# Designing a minibinder against a Corynebacterium peptide deformylase

The target surface covered by the binder was a pocket with a broad rim, built from loops, strands and helices, together with a stretch near the target's C-terminus. The target was peptide deformylase from an unclassified Corynebacterium, and the binder was a helical protein of 75 residues. All structures and binding outcomes here were computed, and none was measured.

Target sequence: MTIRPIVIYGDPVLHTPTEPVTEDISELIADMYETMDAANGVGLAANQVGVNKRVFVYNCPDDDGVMHRGCVVNPTLEVSEEQEEEEEGCLSVPGEAWPTWRAHRVTLRGYDEHGAPIELEATGFLARCFQHEVGHLDGYVYTDVLVGKFKRQAKRVLRNHTWGKTWMPGVDPDPFGWD

Starting binder sequence: EDDDDDAEELFRELVRELRRFWRRLRGMSKEERFRAVREFERRTIRRIRRELPGEGARRLIRRFRRVVVAQFFRL

This is the structural model for those sequences.
């Protein structure tokens, strides 16, 4: 089995800061790529598949429509002061999206799956993706950073949801499905 | 209300159009398809602003963008 169940909001693993990776996680990374792709996701953090390890994968367009694909082990972020508010959704909060403030520009550092150092600059939607995924790895879900009426709306939805505990892409009905 | 019914019908039409649009891009790269979806979204937002008053337009635009994000830009 190479696709892993995606954990839905409410599981403590989503609220627990991830442990640094110190071992070979090649199988986990391969499973995460396959799981993200099956879920039509543009990013996925390891704790979203129930694994408390500091790694995420992405397959994400930038604002020019160019696709960026990779994994980052033990990431850190440096963020700009300039912020922007855009609709943001999450594989662990099915069918929802809310306007979310994020920094416009980030510098992402970490390592690839072979231990080689990574340093990436990103802006716009790609920067949003990196902040979202590192947020998961720090033990946050994006609904934690909402403000005002959107925070109140999200709290009500999260308290009353009926999504179950996990969903298996390609096996379970897509909980984001408009059909 | 008739206006609320019209906005709901427009929303369903826009979602159907987006679904058909995505299917017509079959065979294109993911990069080309996502770029095309961004352009479709922009055109649709302009259409909504032309067809509805300000507050109604804003509500419908948010609903539509929620669909776009949920289907194509899942973080």
């Amino acid at each position: 089995m190479t696709i892993r169940p995606i954990v839905i909001y409410g599981d403590p693993v989503l609220h627990t800061p991830t442990e640094p990776v110190t071992e070979d996680i090649s199988e986990l990374i391969a499973d995460m790529y396959e799981t993200m792709d099956a879920a039509n996701g543009v990013g996925l953090a390891a704790n979203q598949v129930g694994v408390n390890k500091r790694v995420f994968v992405y397959n994400c367009p930038d604002d020019d429509g160019v696709m960026h694909r990779g994994c980052v082990v033990n990431p850190t972020l440096e963020v700009s002061e300039e912020q922007e508010e855009e609709e943001e959704g999450c594989l662990s909060v099915p069918g929802e999206a809310w306007p979310t403030w994020r920094a416009h520009r980030v510098t992402l550092r970490g390592y690839d799956e072979h231990g080689a150092p990574i340093e990436l600059e990103a802006t716009g939607f790609l920067a949003r993706c990196f902040q979202h995924e590192v947020g998961h790895l720090d033990g946050y879900v994006y609904t934690d950073v909402l403000v005002g009426k959107f925070k109140r709306q999200a709290k009500r939805v999260l308290r009353n949801h009926t999504w179950g505990k996990t969903w298996m892409p390609g096996v379970d009905p897509d909980p984001f499905g408009w059909d | 209300e008739d206006d609320d019914d019209d906005a709901e019908e427009l929303f369903r039409e826009l979602v159907r159009e987006l679904r058909r649009f995505w299917r017509r891009l079959r065979g294109m790269s993911k990069e080309e398809r996502f770029r095309a979806v961004r352009e479709f979204e922009r055109r649709t937002i302009r259409r909504i602003r032309r067809e509805l008053p300000g507050e109604g337009a804003r509500r419908l635009i948010r609903r539509f963008r929620r669909v776009v994000v949920a289907q194509f830009f899942r973080l």

Each variant was made from, and compared with, the best design up to that point, called the parent. Replacements always refer to binder residues.

## Arg65 to Lys, Arg74 to Glu and Leu75 to Thr

With Arg65 to Lys, Arg74 to Glu and Leu75 to Thr, the predicted interface was far worse than the parent's. The variant could not be placed reliably on the target.

In the parent, Arg65 on helix 3 formed a salt bridge with the target's Glu86. Arg74, in the binder's C-terminal tail, paired with the target's Asp174 and hydrogen-bonded to the backbone of its Ala39. The terminal Leu75 lay in a pocket lined by target residues including Val42, Phe125, Cys129 and His132. Glutamate would repel Asp174, and threonine would fill less of the pocket, although neither effect was isolated.

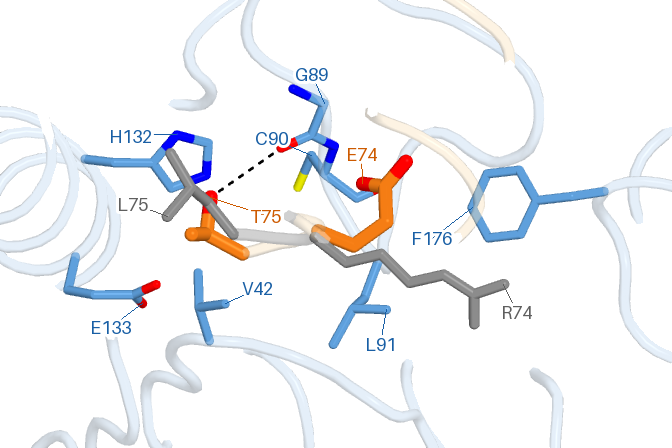
Leu75 to Thr and Arg74 to Glu are shown with the old side chains in gray, the new in orange, and target residues including Val42, Leu91, His132 and Phe176 in blue. Only one of the repeated predictions is pictured each time, with dashes for its possible hydrogen bonds; a bond that most other predictions lack is treated as absent in the text.

## Arg38 to Lys, Phe72 to Ser and Arg74 to His

The variant carrying Arg38 to Lys, Phe72 to Ser and Arg74 to His had a much lower predicted affinity than the parent. Its position on the target was uncertain.

Arg38 on helix 2 had only grazed the target's Phe125, whereas Phe72 on helix 3 had rested against the target's Trp178. Serine offers little surface to an aromatic ring, and histidine is shorter than arginine and usually uncharged, so either could have contributed.

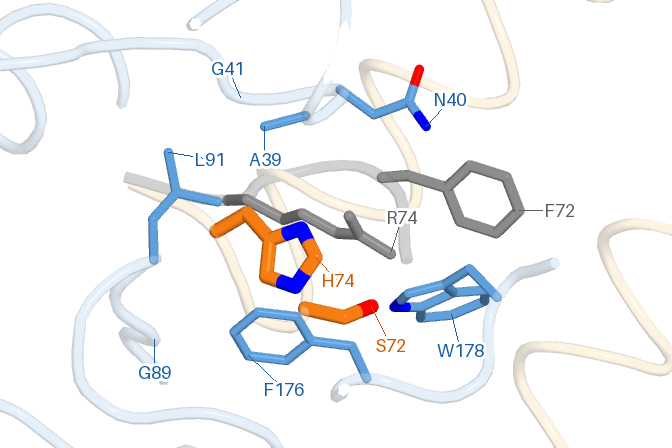
Arg74 to His and Phe72 to Ser are shown with target residues including Ala39, Leu91, Phe176 and Trp178.

## Lys30 to Tyr, Arg66 to Gln and Val67 to Pro

Lys30 to Tyr, Arg66 to Gln and Val67 to Pro made the binder far less sticky in the prediction. No dependable binding arrangement emerged.

Lys30 on helix 2 and Val67 on helix 3 had made only glancing contacts. Arg66 had formed a salt bridge with the target's Glu96, which neutral glutamine cannot reproduce. Proline was another plausible cause, since it lacks the backbone NH that a helix needs and could have distorted the helix leading to the tail.

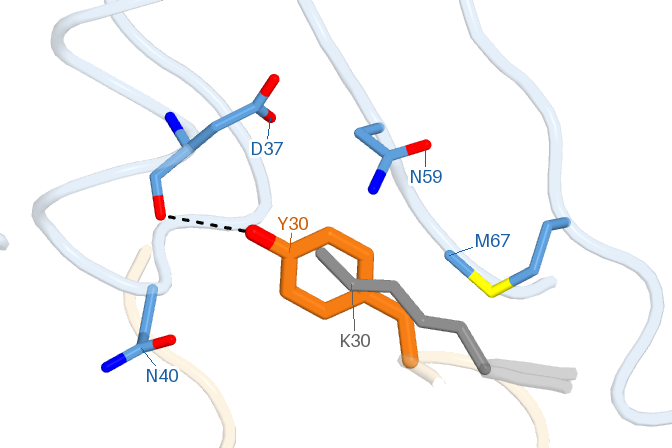
Lys30 to Tyr is shown with the target's Asp37, Asn40, Asn59 and Met67.

## Arg38 to Ala, Arg66 to His and Leu75 to Val

The combination of Arg38 to Ala, Arg66 to His and Leu75 to Val hurt predicted binding severely. The modelled complex was too uncertain to give new contacts.

Besides exchanging a peripheral arginine and the partner of the target's Glu96, this variant shortened the side chain in the pocket. Valine, like threonine, branches close to the backbone and may not have reached deeply enough.

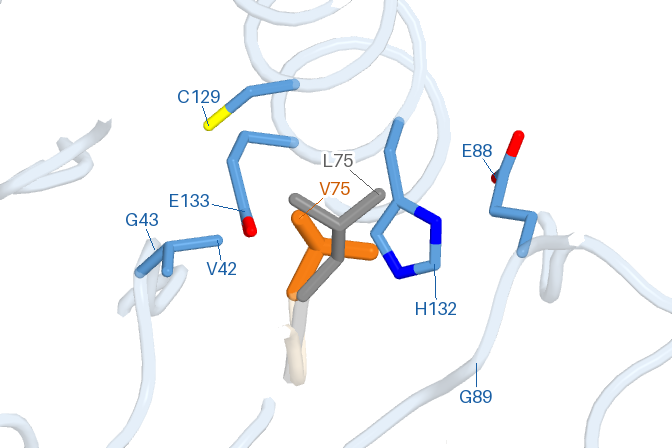
Leu75 to Val is shown with target residues including Val42, Glu88, Cys129 and His132.

## Arg26 to Lys

The predicted effect of Arg26 to Lys on binding was roughly neutral, and the parent was kept.

Neither side chain made steady contact with the target from this loop position. Elsewhere, the binder's Glu31 lost contact with the target's Gly65 and Val66, and Arg35 lost its hydrogen bond to the backbone of the target's Asp64. Those rim contacts therefore seemed to count for little.

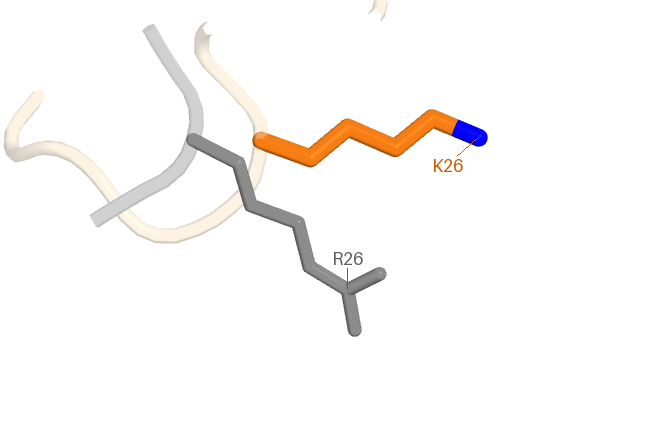
Arg26 to Lys is shown with no target residue near enough to be drawn.

## Glu31 to Ser, Arg38 to Met and Phe73 to Pro

With Glu31 to Ser, Arg38 to Met and Phe73 to Pro, predicted binding came out much weaker than for the parent. The variant found no convincing placement.

Glu31 on helix 2 had lain along the target's Gly65 to Met67, and Arg38 had contributed little contact. Phe73, at the start of the tail, had covered the target's Pro61 and Phe125. Proline would remove that aromatic surface and constrain the tail's backbone, a plausible but unproven explanation.

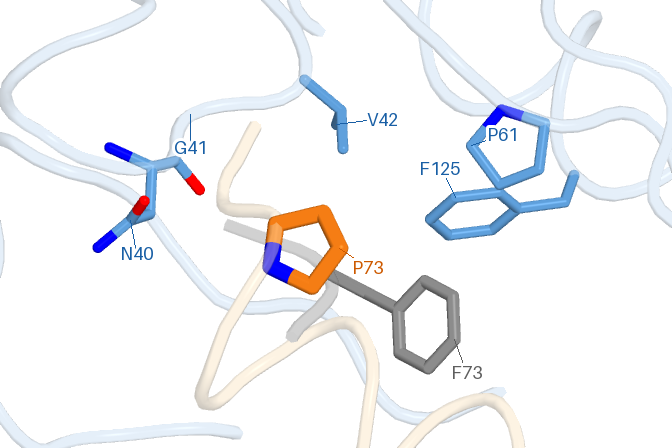
Phe73 to Pro is shown with target residues including Val42, Pro61 and Phe125.

## Leu18 to Phe

For Leu18 to Phe, the predicted interface was far poorer than the parent's. The starting design remained the parent.

Both side chains touched the target's Trp178 from helix 1. However, the binder's Phe72 lost its own contact with that tryptophan, and Arg66 lost its salt bridge, while helix 2 gained some contacts and lost another. The larger ring may have disturbed the surrounding packing, although the contacts did not fully explain so large a drop.

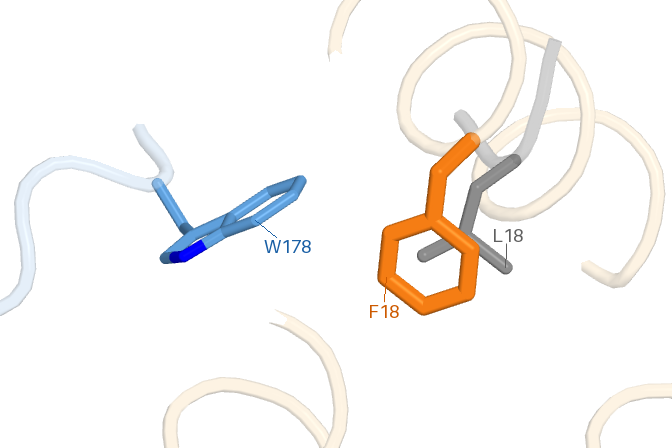
Leu18 to Phe is shown with the target's Trp178.

## Arg38 to Ile, Arg66 to Ala and Ala70 to Ile

The variant with Arg38 to Ile, Arg66 to Ala and Ala70 to Ile had a higher predicted affinity and became the new parent.

On helix 3, Ala70 had scarcely reached the target's Phe176, whereas isoleucine lay against that ring and the target's Gly95, Glu96 and Ala97. Ala66 gave up arginine's salt bridge and hydrogen bond and touched the target's Glu87 instead. Ile38 met the target's Pro61, and the binder's Arg42 gained a hydrogen bond to the backbone of the target's Asp63.

Added nonpolar packing may have outweighed the lost polar contacts, though no single replacement could be credited. The salt bridge to Glu96 was evidently dispensable in this combination.

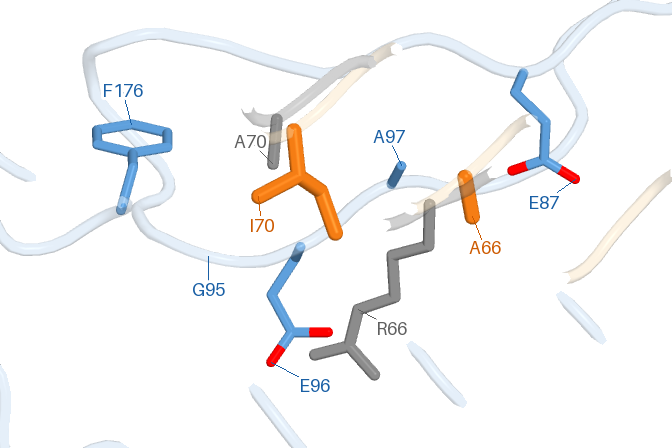
Ala70 to Ile and Arg66 to Ala are shown with the target's Glu87, Gly95, Glu96, Ala97 and Phe176.

## Ile70 to Lys, Gln71 to Leu and Leu75 to Ile

Ile70 to Lys, Gln71 to Leu and Leu75 to Ile left the binder less sticky than its parent in the model, and were not kept.

Lys70 still lay along the target's Gly95 to Ala97 but missed Phe176. Leu71 still touched the target's Trp178, but had no amide to repeat glutamine's hydrogen bond to the Phe176 backbone. Ile75 kept leucine's pocket contacts and added the target's Glu133 and Gly89. With the binder's Leu18 also leaving Trp178, a looser hold on the target's C-terminal stretch was a reasonable explanation.

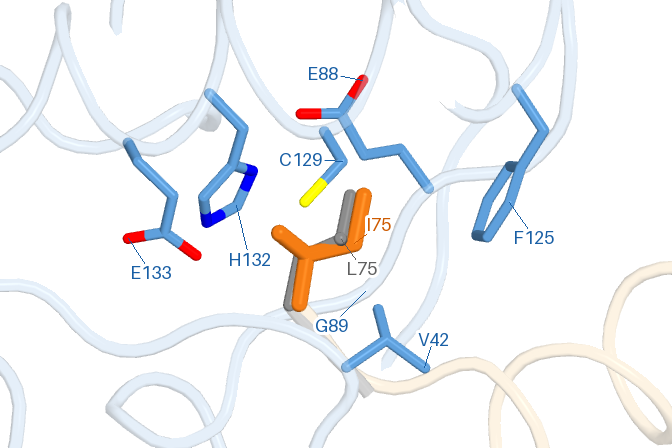
Leu75 to Ile is shown with target residues including Val42, Phe125, Cys129, His132 and Glu133.

## Arg35 to Lys

Arg35 to Lys helped predicted binding, and the variant became the parent.

By this stage, Arg35 on helix 2 had only skimmed the target's Asp64, Gly65 and Val66. Lysine kept the positive charge and settled against Gly65, while the binder's Arg65 lost a contact with the target's Glu87. The slimmer side chain may have fitted the rim better, but such small differences did not clearly account for the gain.

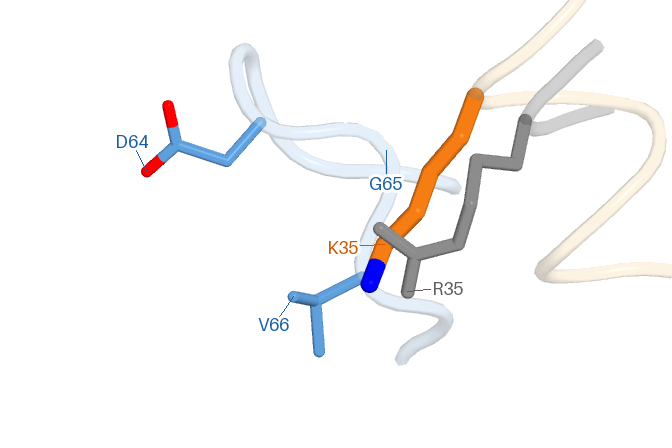
Arg35 to Lys is shown with the target's Asp64, Gly65 and Val66.

## Phe34 to Ala, Arg65 to Lys and Leu75 to Met

The joint effect of Phe34 to Ala, Arg65 to Lys and Leu75 to Met was an improvement in predicted binding. All three were carried into the next parent.

Met75 kept the parent's pocket contacts, reached the target's Arg128, and made backbone hydrogen bonds with the target's Gln48 and Gly89. Methionine is long, flexible and nonpolar, and it suits an enzyme that removes the formyl group from the N-terminal methionine of new proteins. It was an attractive explanation, though never tested alone.

Lys65 preserved the salt bridge with the target's Glu86. On helix 2, Ala34 still touched the target's Pro61 but gave up phenylalanine's contacts with Val42 and Met67.

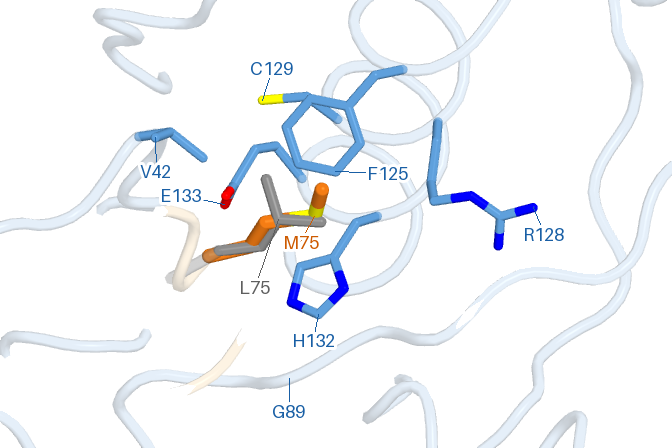
Leu75 to Met is shown with target residues including Val42, Gly89, Phe125, Arg128, Cys129 and His132.

## Leu18 to Gly

With Leu18 to Gly, modelled binding came out far weaker than for the parent, which was retained.

Glycine all but lost leucine's contact with the target's Trp178. On helix 3, Val69 left the target's Glu87 and Glu88, and Ile70 left its Gly95, while new contacts from helices 1 and 2 apparently did not compensate. Glycine could have left a cavity and loosened helix 1. Since phenylalanine had also fared badly, this position seemed to need a side chain of about leucine's size.

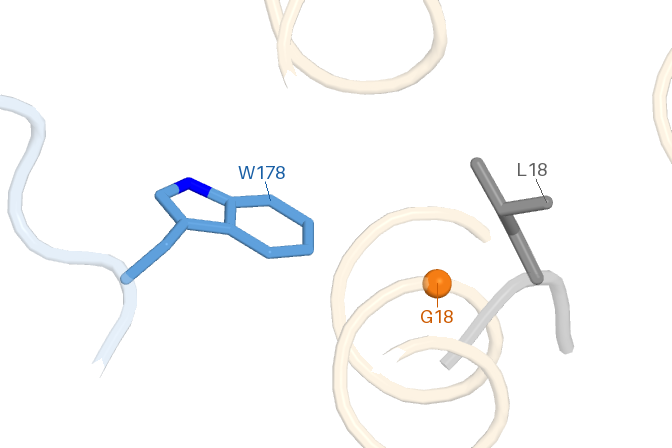
Leu18 to Gly is shown with the target's Trp178.

## Ala66 to Asp, Val69 to Ile and Arg74 to Asn

For Ala66 to Asp, Val69 to Ile and Arg74 to Asn, the predicted interface was much worse than the parent's, and the variant was dropped.

Asp66 brought a negative charge close to the target's Glu87. Asn74 still touched the target's Leu91 and Phe176 and gained a hydrogen bond to its Cys90 backbone, but lost the bonds to Ala39 and Asp174. Ile69 kept valine's contacts and added the target's Phe125. Charge repulsion and the missing salt bridge were the likeliest causes.

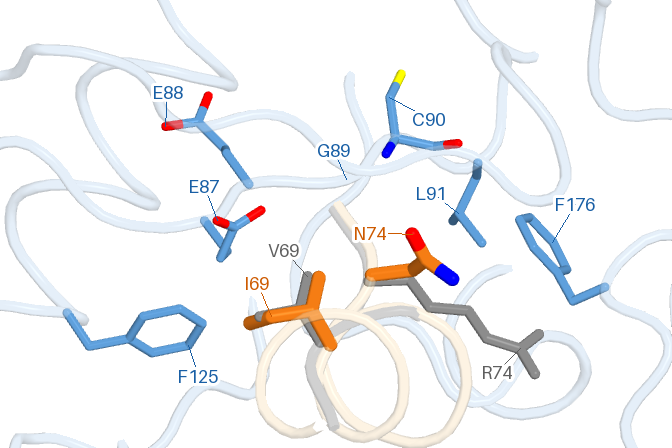
Arg74 to Asn and Val69 to Ile are shown with target residues including Glu87, Glu88, Cys90, Leu91, Phe125 and Phe176.

## Ile38 to Thr, Arg62 to Val and Phe73 to Leu

The variant combining Ile38 to Thr, Arg62 to Val and Phe73 to Leu had a far lower predicted affinity and was set aside. It could not be positioned with confidence.

Ile38 had touched the target only lightly in this parent. Arg62 on helix 3 had stretched across the target's Pro99 and Phe150, and Phe73 had covered its Val42, Pro61 and Phe125. The smaller valine and leucine might each have left a gap.

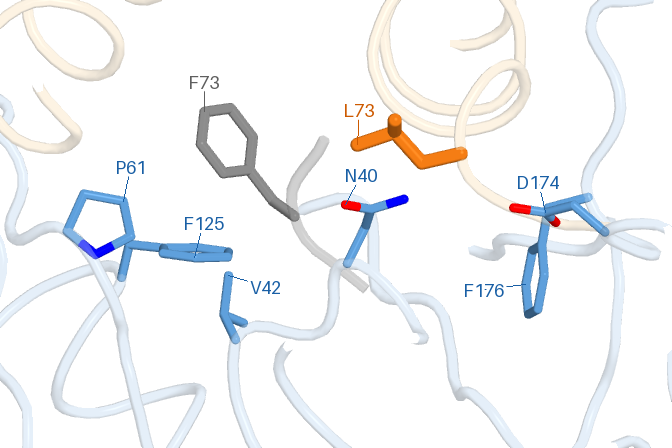
Phe73 to Leu is shown, with the variant laid onto the earlier design's pose, beside target residues including Val42, Pro61 and Phe125.

## Glu13 to Arg

Glu13 to Arg made the binder about as sticky as its parent in the prediction, so the parent stood.

Neither residue made lasting contact with the target from this position on helix 1, which probably explained why even a charge reversal mattered so little.

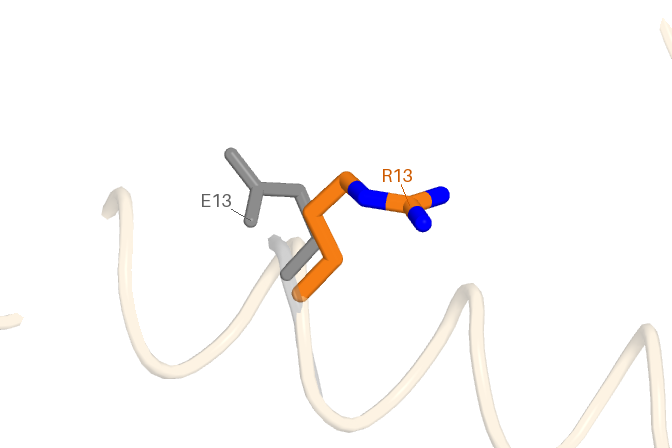
Glu13 to Arg is shown with no target residue close enough to appear.

## What the predictions favored

The best design carried Phe34 to Ala, Arg35 to Lys, Arg38 to Ile, Arg65 to Lys, Arg66 to Ala, Ala70 to Ile and Leu75 to Met. Its interface was modelled with confidence, and its predicted binding was far better than that of the starting design.

Final binder sequence: EDDDDDAEELFRELVRELRRFWRRLRGMSKEERAKAVIEFERRTIRRIRRELPGEGARRLIRRFKAVVVIQFFRM

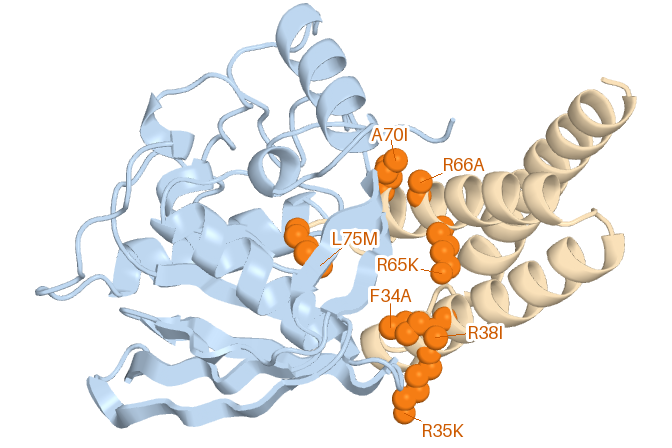
The whole final complex is shown with the target in pale blue, the binder in pale orange, and the side chains that differ from the start as orange spheres.

The predictions favored a binder anchored by its tail, with a long nonpolar side chain such as Met75 in the pocket. Beside it, Arg74 supplied a positive charge for the target's Asp174, and Phe73 supplied a ring for the target's Val42, Pro61 and Phe125. These preferences were inferred from variants with several replacements.

Along helix 3, the favored design had nonpolar Ile70 against the target's Phe176, a hydrogen-bond donor at 71, a small residue at 66, a positive charge at 65 and a long side chain at 62. Leu18 and Phe72 met the target's Trp178. Single replacements supported leucine at 18 and lysine at 35, while positions 13 and 26 tolerated the changes tried.

The predictions argued against a much larger or smaller residue at binder position 18. Less directly, they argued against short side chains at 75, loss of Arg74, proline in helix 3 or the tail, and negative charges facing the target's Glu87 or Asp174.